Interviewer: Which surface of the target does this binder cover?

Designer: A patch of strands, loops and a helix on a PsbP C-terminal domain-containing protein from Actinomycetota. All structures and binding outcomes here are predicted, not measured.

Interviewer: The target is: MSALQAEANSAATGDIPDNQVFITFRNPAAHYVLKYPEGWAQQGAGGKVTFRDKNNIVRVVVTSGALPTKEGVRGQVGRLSGATLRGSPRQLTIAGTPALALVYATQSAPNPVTGKRVTLVVDRYYLAHRGKLAVVDLGTPEGVDNVDAYRLMIESFRWR

The starting 63-residue minibinder is: QRLRFSKAEKIRIRRAFHRATQAFGRELDRRKASGRALPPAVEYLLQQAFSDMRDRLYAALAQ

Predicted structure:
Amino acid sequence: MSALQAEANSAATGDIPDNQVFITFRNPAAHYVLKYPEGWAQQGAGGKVTFRDKNNIVRVVVTSGALPTKEGVRGQVGRLSGATLRGSPRQLTIAGTPALALVYATQSAPNPVTGKRVTLVVDRYYLAHRGKLAVVDLGTPEGVDNVDAYRLMIESFRWR
Amino acid sequence: QRLRFSKAEKIRIRRAFHRATQAFGRELDRRKASGRALPPAVEYLLQQAFSDMRDRLYAALAQ
């Protein structure tokens, strides 16, 4: 597959290419840093920032709070309209810090040009530090594989 | 004929594009904050244009 054909296929499906450059987003107001793909649209500030490209979305929301329980996060997802939990929440370590992760599926907003929706598969992470809670959502259209890129991104998260 | 760029040229070109992407995002935020958000279809088409340009740039610089 030529580089030009691979670029066209990636634009159609939302795949993050292997040669994607990642850059550091610094958020002094919400006290974290995170790497994200160069060229993605960045919007918002402070306690809510989004990065978007095609149907991919990465969202970081920071509030006051402690790391929730697995039961608590199941309840939170159950209250998200149109969301379906996939599998079970799990405990893990991000950069040496305990975290919770889960996966849910949801429908995108309608495309404002075509009216069409896509199913998004969202990796959601909860990271807490000193009374602050970050909820990081990494959303990909179903059938698109951004696993390595999204792992790089979440593993780059640091409280500052 | 395939394009050829030095490492330094590739970095300079990507940095220029990155700055443009950031400036566009700041303008979108400014418009929303002032109640003058772009129509959703226009915003979508402009965001698609930036995404397409980056994809083409990355493909061209990969050679």

Each round alters the template, our best binder so far. First come R to L at position 14, D to S at 29 and R to K at 54. Might this variant bind more poorly?

Designer: Binder R14 and R54 form salt bridges with target E38 and D53 respectively, and D29 touches target Q43 and G44. Yes, poorer binding is expected. The lysine keeps its bridge, but L14 cannot and S29 disengages, which may explain the decline.

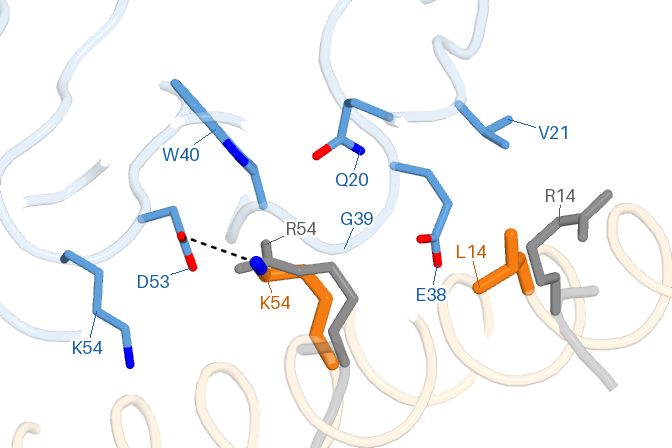
R to K at position 54 and R to L at 14 (old gray, new orange), near target E38 and D53 (blue). Throughout, dashed lines are the polar contacts of just the one model drawn; the description keeps to bonds found in a majority of the models.

Interviewer: Is the variant with only R to K at position 54 a poorer binder?

Designer: The arginine pairs with target D53. No, it is predicted to bind better, and becomes the template. Lysine keeps the bridge and also rests against target G39, perhaps because it is slimmer.

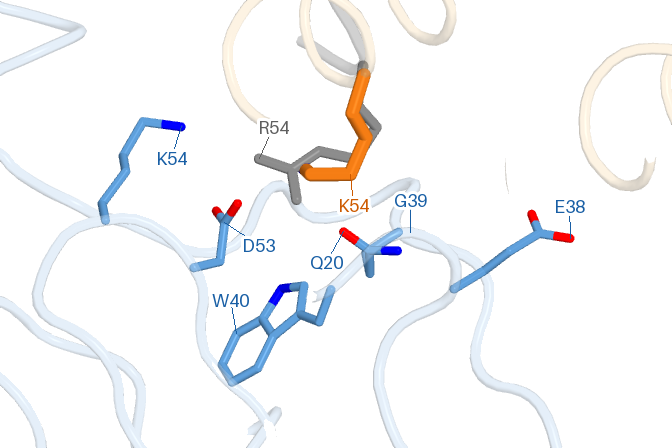
R to K at position 54, near target G39 and D53.

Interviewer: How would you classify R to H at position 56?

Designer: The arginine has no stable target contact. The predicted effect is neutral, so the template stays. Histidine finds no partner either.

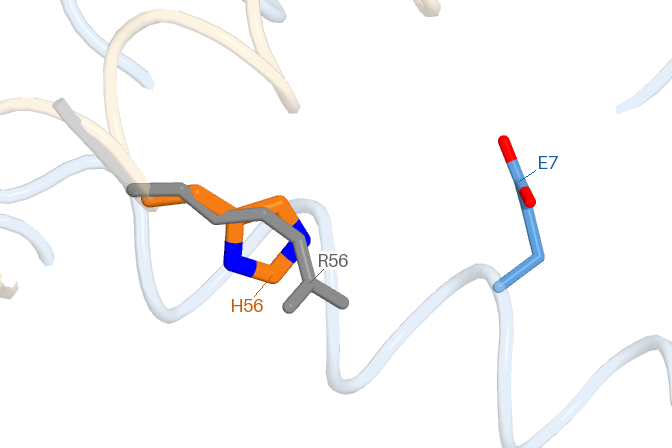
R to H at position 56, near target E7.

Interviewer: Predict the consequence of D to E at position 29, Y to W at 44 and Y to E at 58.

Designer: The originals hydrogen-bond to target G44, N111, and Q20 plus E38, respectively. Probably far weaker engagement. The binder cannot be placed reliably, so its contacts offer no explanation, though glutamate at 58 might repel target E38.

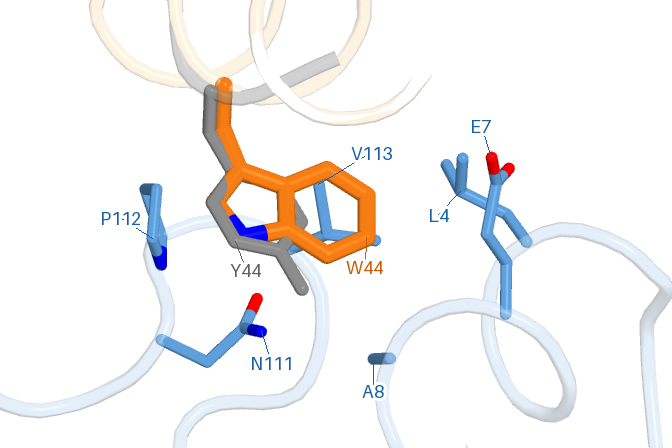
Y to W at position 44, near target N111, P112 and V113.

Interviewer: Might R to K at position 56 with Y to W at 58 bind more poorly?

Designer: Only the tyrosine makes contacts, with target Q20, V21 and E38. No, it should bind better, and both substitutions are kept. Tryptophan lies against target E38. Its broader ring may help, though neither change is tested alone.

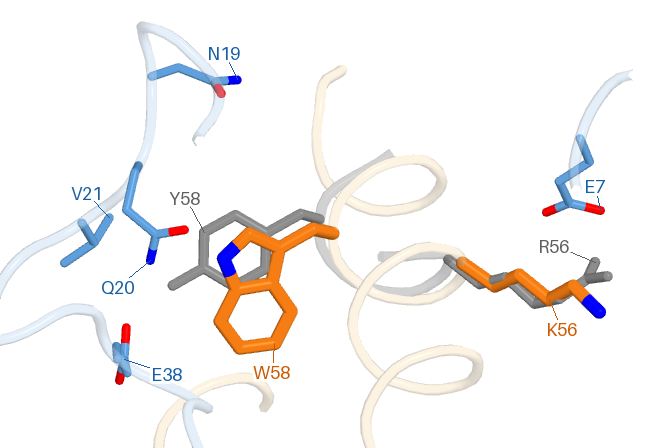
Y to W at position 58 and R to K at 56, near target Q20, V21 and E38.

Interviewer: Does A to S at position 33 make a poorer binder?

Designer: This first-helix alanine lies outside the interface. No, an equivalent binder is predicted. Serine also makes no lasting contact and is not kept.

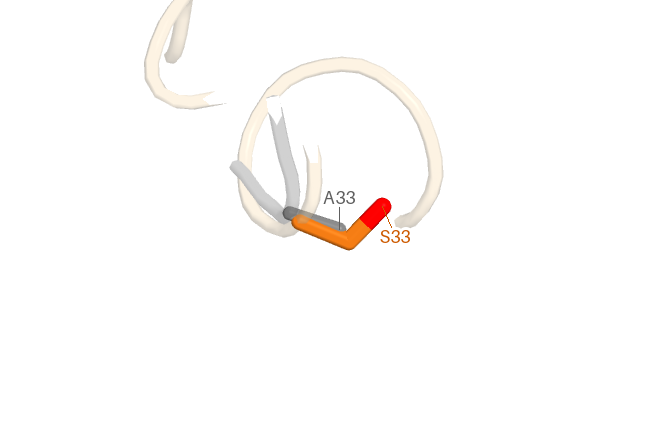
A to S at position 33, with no target residue close enough to draw.

Interviewer: Classify G to Y at position 25 with Q to R at 47.

Designer: The glycine grazes target Q42 and Q43, and the glutamine hydrogen-bonds to that Q43. Strongly detrimental, by prediction. Binder Y25 meets target A41, but R47 loses the hydrogen bond, and contacts from binder L28 and D29 slip too, possibly outweighing the gain.

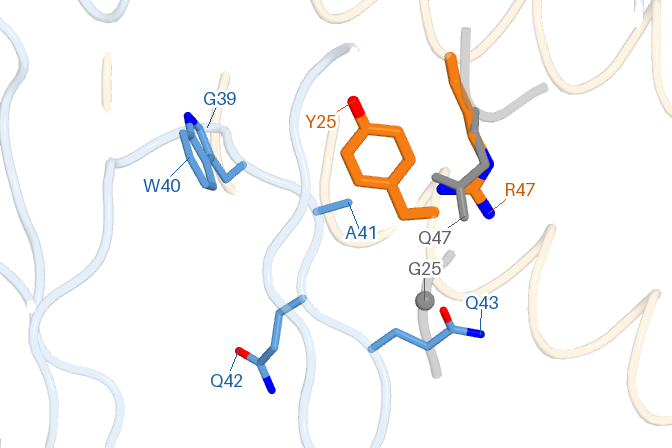
G to Y at position 25 and Q to R at 47, near target A41 and Q43.

Interviewer: What do you predict for L to P at position 28 with Q to F at 47?

Designer: Both originals touch target Q43. Probably much weaker engagement. Phenylalanine reaches target A41 and R52 through K54, but binder H18 loses contacts. Proline may distort the first helix.

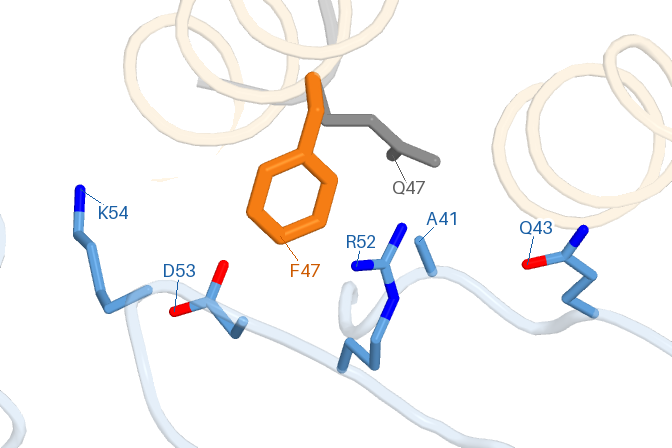
Q to F at position 47, near target A41, R52, D53 and K54.

Interviewer: Might R to K at position 2, G to Y at 25 and A to L at 60 weaken binding?

Designer: Only the glycine brushes the target, at Q42 and Q43. No, binding should improve, and all three join the template. Binder Y25 covers target A41 and Q43, and binder Q22 gains hydrogen bonds to the target backbone, although L28 and D29 lose contacts. The other two substitutions have no stable contacts, so tyrosine is the plausible, unproven contributor.

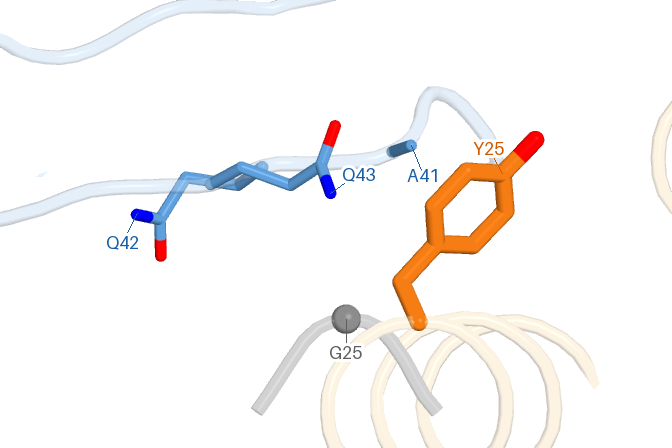
G to Y at position 25, near target A41, Q42 and Q43.

Interviewer: Is a variant with K to R at position 54, W to Y at 58 and L to A at 60 poorer?

Designer: The lysine touches target G39 and D53, the tryptophan target E38, and the leucine nothing. Yes, it is predicted to be far poorer. The new residues at 54 and 58 keep those partners, but arginine comes close to target K54, suggesting repulsion.

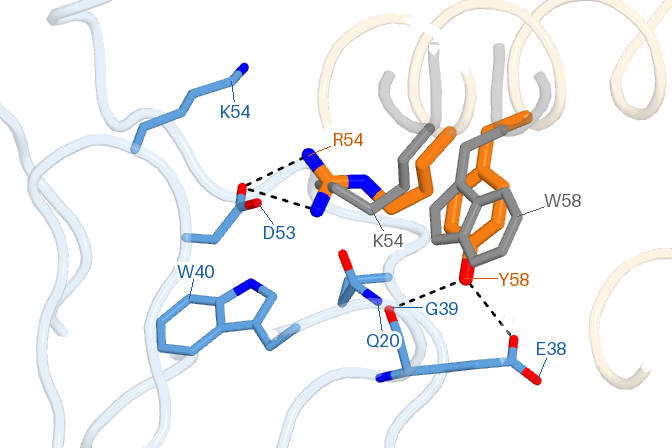
K to R at position 54 and W to Y at 58, near target E38, D53 and K54.

Interviewer: Classify D to R at position 29 with S to E at 51.

Designer: The aspartate hydrogen-bonds to target Q43, the serine to target D53 and K54. The modelled effect is severely detrimental. Those bonds vanish and the binder shifts. Glutamate may be too long and too negative beside target D53.

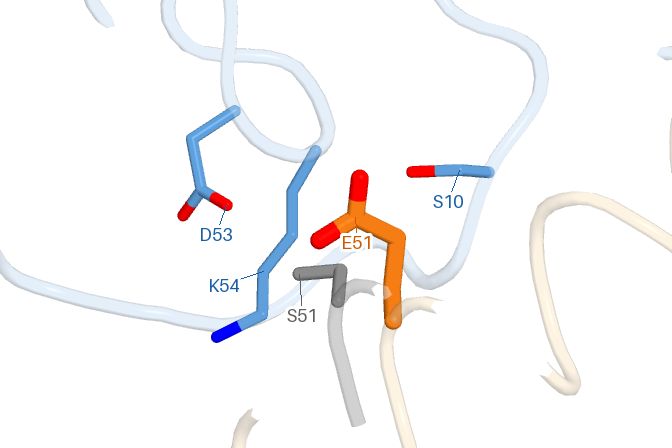
S to E at position 51, near target D53 and K54.

Interviewer: Predict the consequence of A to E at position 41, Y to V at 44 and D to Q at 55.

Designer: The alanine skims the target's N111–V113 loop, the tyrosine lies along it, and the aspartate pairs with target K54. Probably far weaker engagement. Binder E41 and V44 touch the loop, but the hydrogen bond to target N111 goes, and binder Q55 trades a salt bridge for a hydrogen bond. Either loss could matter.

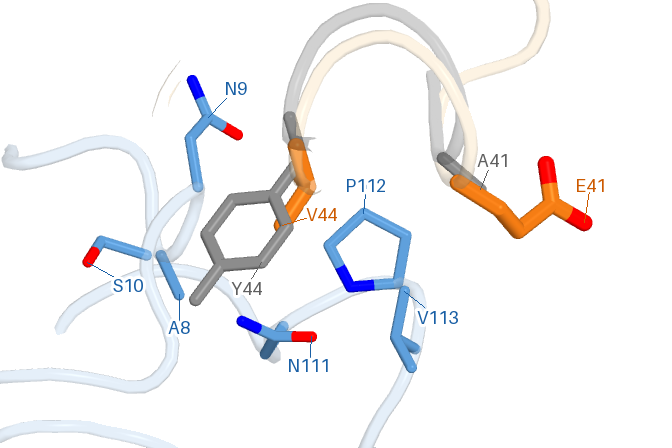
Y to V at position 44 and A to E at 41, near target N111, P112 and V113.

Interviewer: Might D to T at position 29, S to N at 51 and D to W at 52 bind more poorly?

Designer: The originals bond to target Q43, D53 plus K54, and K54, respectively. Yes, much poorer binding is expected. Asparagine still touches target K54, but all those polar bonds disappear, a likely cause, and tryptophan finds no partner.

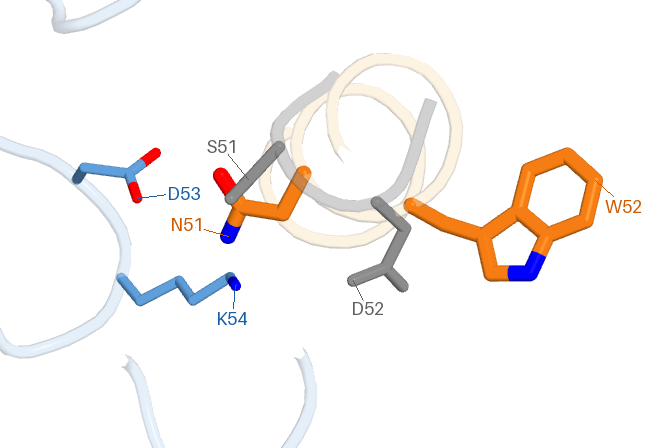
S to N at position 51 and D to W at 52, near target D53 and K54.

Interviewer: Do R to N at position 4, K to R at 54 and W to Y at 58 make a poorer binder?

Designer: Position 4 is in a loop off the interface, while 54 and 58 hold target D53 and E38. Yes, a far poorer one is predicted. Arginine again approaches target K54, and tyrosine hydrogen-bonds to target E38 without tryptophan's packing. The repeat points to this pair of substitutions.

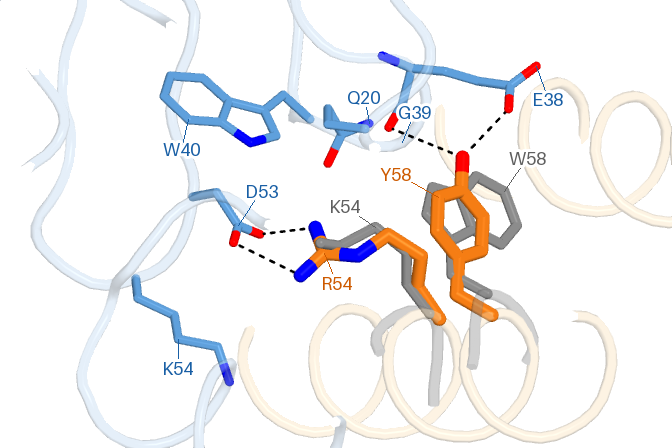
K to R at position 54 and W to Y at 58, near target E38, D53 and K54.

Interviewer: Classify Y to H at position 25 with W to N at 58.

Designer: The tyrosine covers target A41 and Q43, the tryptophan target E38. Detrimental, by prediction. Histidine keeps both partners while asparagine loses contact, making the missing ring at 58 the likelier cause.

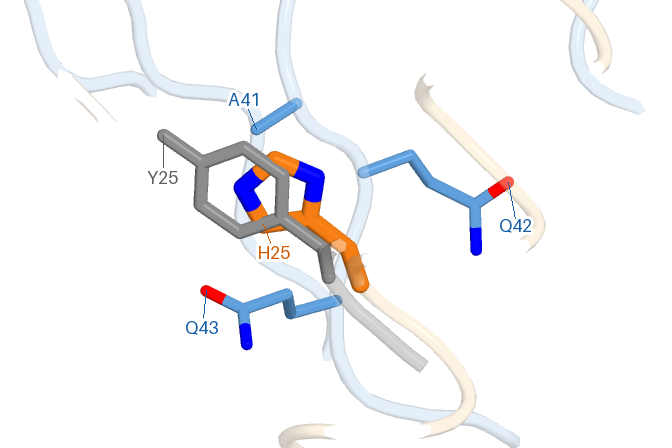
Y to H at position 25, near target A41 and Q43.

Interviewer: What do you predict for H to Q at position 18 with Y to H at 44?

Designer: The histidine nestles among target I23, Y36, E38 and G39, and the tyrosine lines the target's N111 loop. Probably much weaker engagement. The hydrogen bonds survive, but binder Q18 retains close packing only with target I23. Binder H44 keeps its partners with a smaller ring, so thinner packing at either site may be responsible.

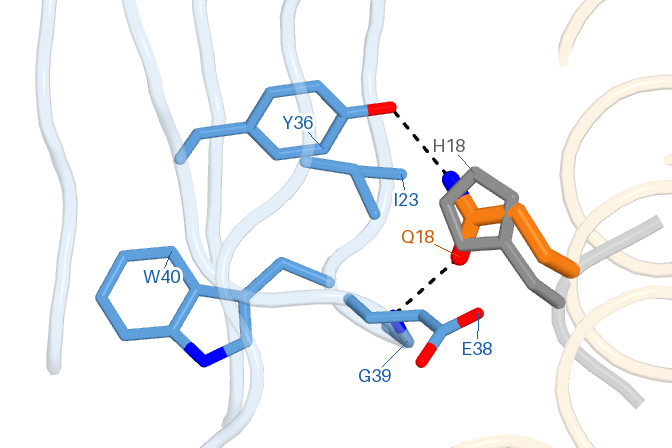
H to Q at position 18, near target I23, Y36, E38 and G39.

Interviewer: Might Y to Q at position 25, Y to W at 44 and W to F at 58 bind more poorly?

Designer: The originals cover target A41 and Q43, the N111 loop, and E38, respectively. No, binding should be similar, and the template stays. Each replacement covers much the same patch, with added packing on target A8 and G39 perhaps offsetting lost hydrogen bonds.

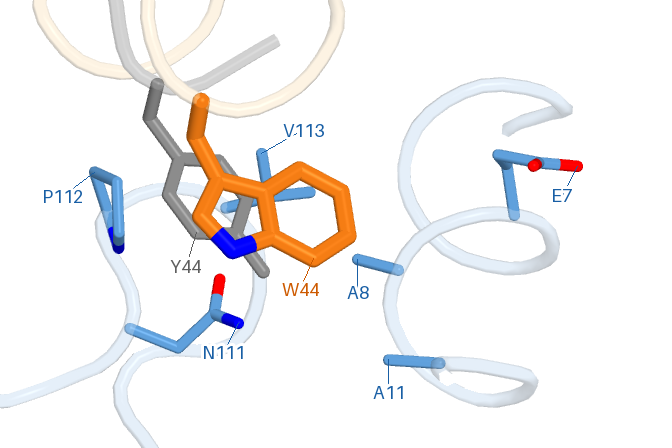
Y to W at position 44, near target A8, N111, P112 and V113.

Interviewer: Which design is best overall?

Designer: The round nine template, carrying K2, Y25, K54, K56, W58 and L60, is predicted to bind far better than the start, with a confidently modelled interface.

Its sequence is: QKLRFSKAEKIRIRRAFHRATQAFYRELDRRKASGRALPPAVEYLLQQAFSDMKDKLWALLAQ

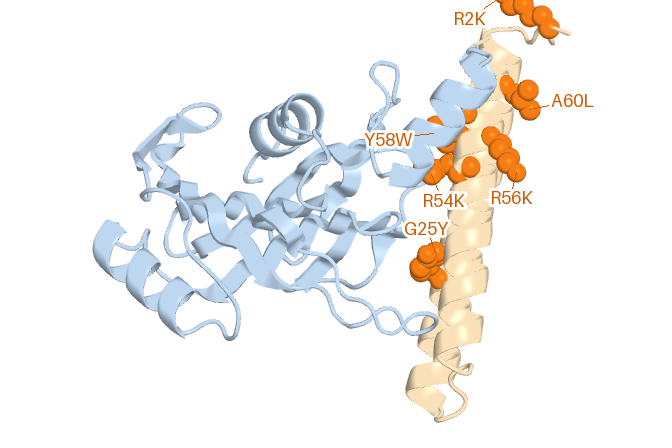
The final complex, with the target pale blue, the binder pale orange and changed side chains as orange spheres.

Interviewer: What does this target want from a binder?

Designer: On the first helix, the predictions favor R14 pairing with target E38, H18 packed beside target Y36, Q22 bonding to the target backbone, and a side chain at 25 that reaches target A41 and Q43. On the second, they favor large aromatics at 44 and 58, a small hydrogen-bonding serine at 51, aspartates at 52 and 55 facing target K54, and lysine over arginine at 54 facing target D53.

They argue against proline in the first helix, bulkier residues at 47 or 51, and small or acidic ones at 58, although these warnings all come from combined substitutions.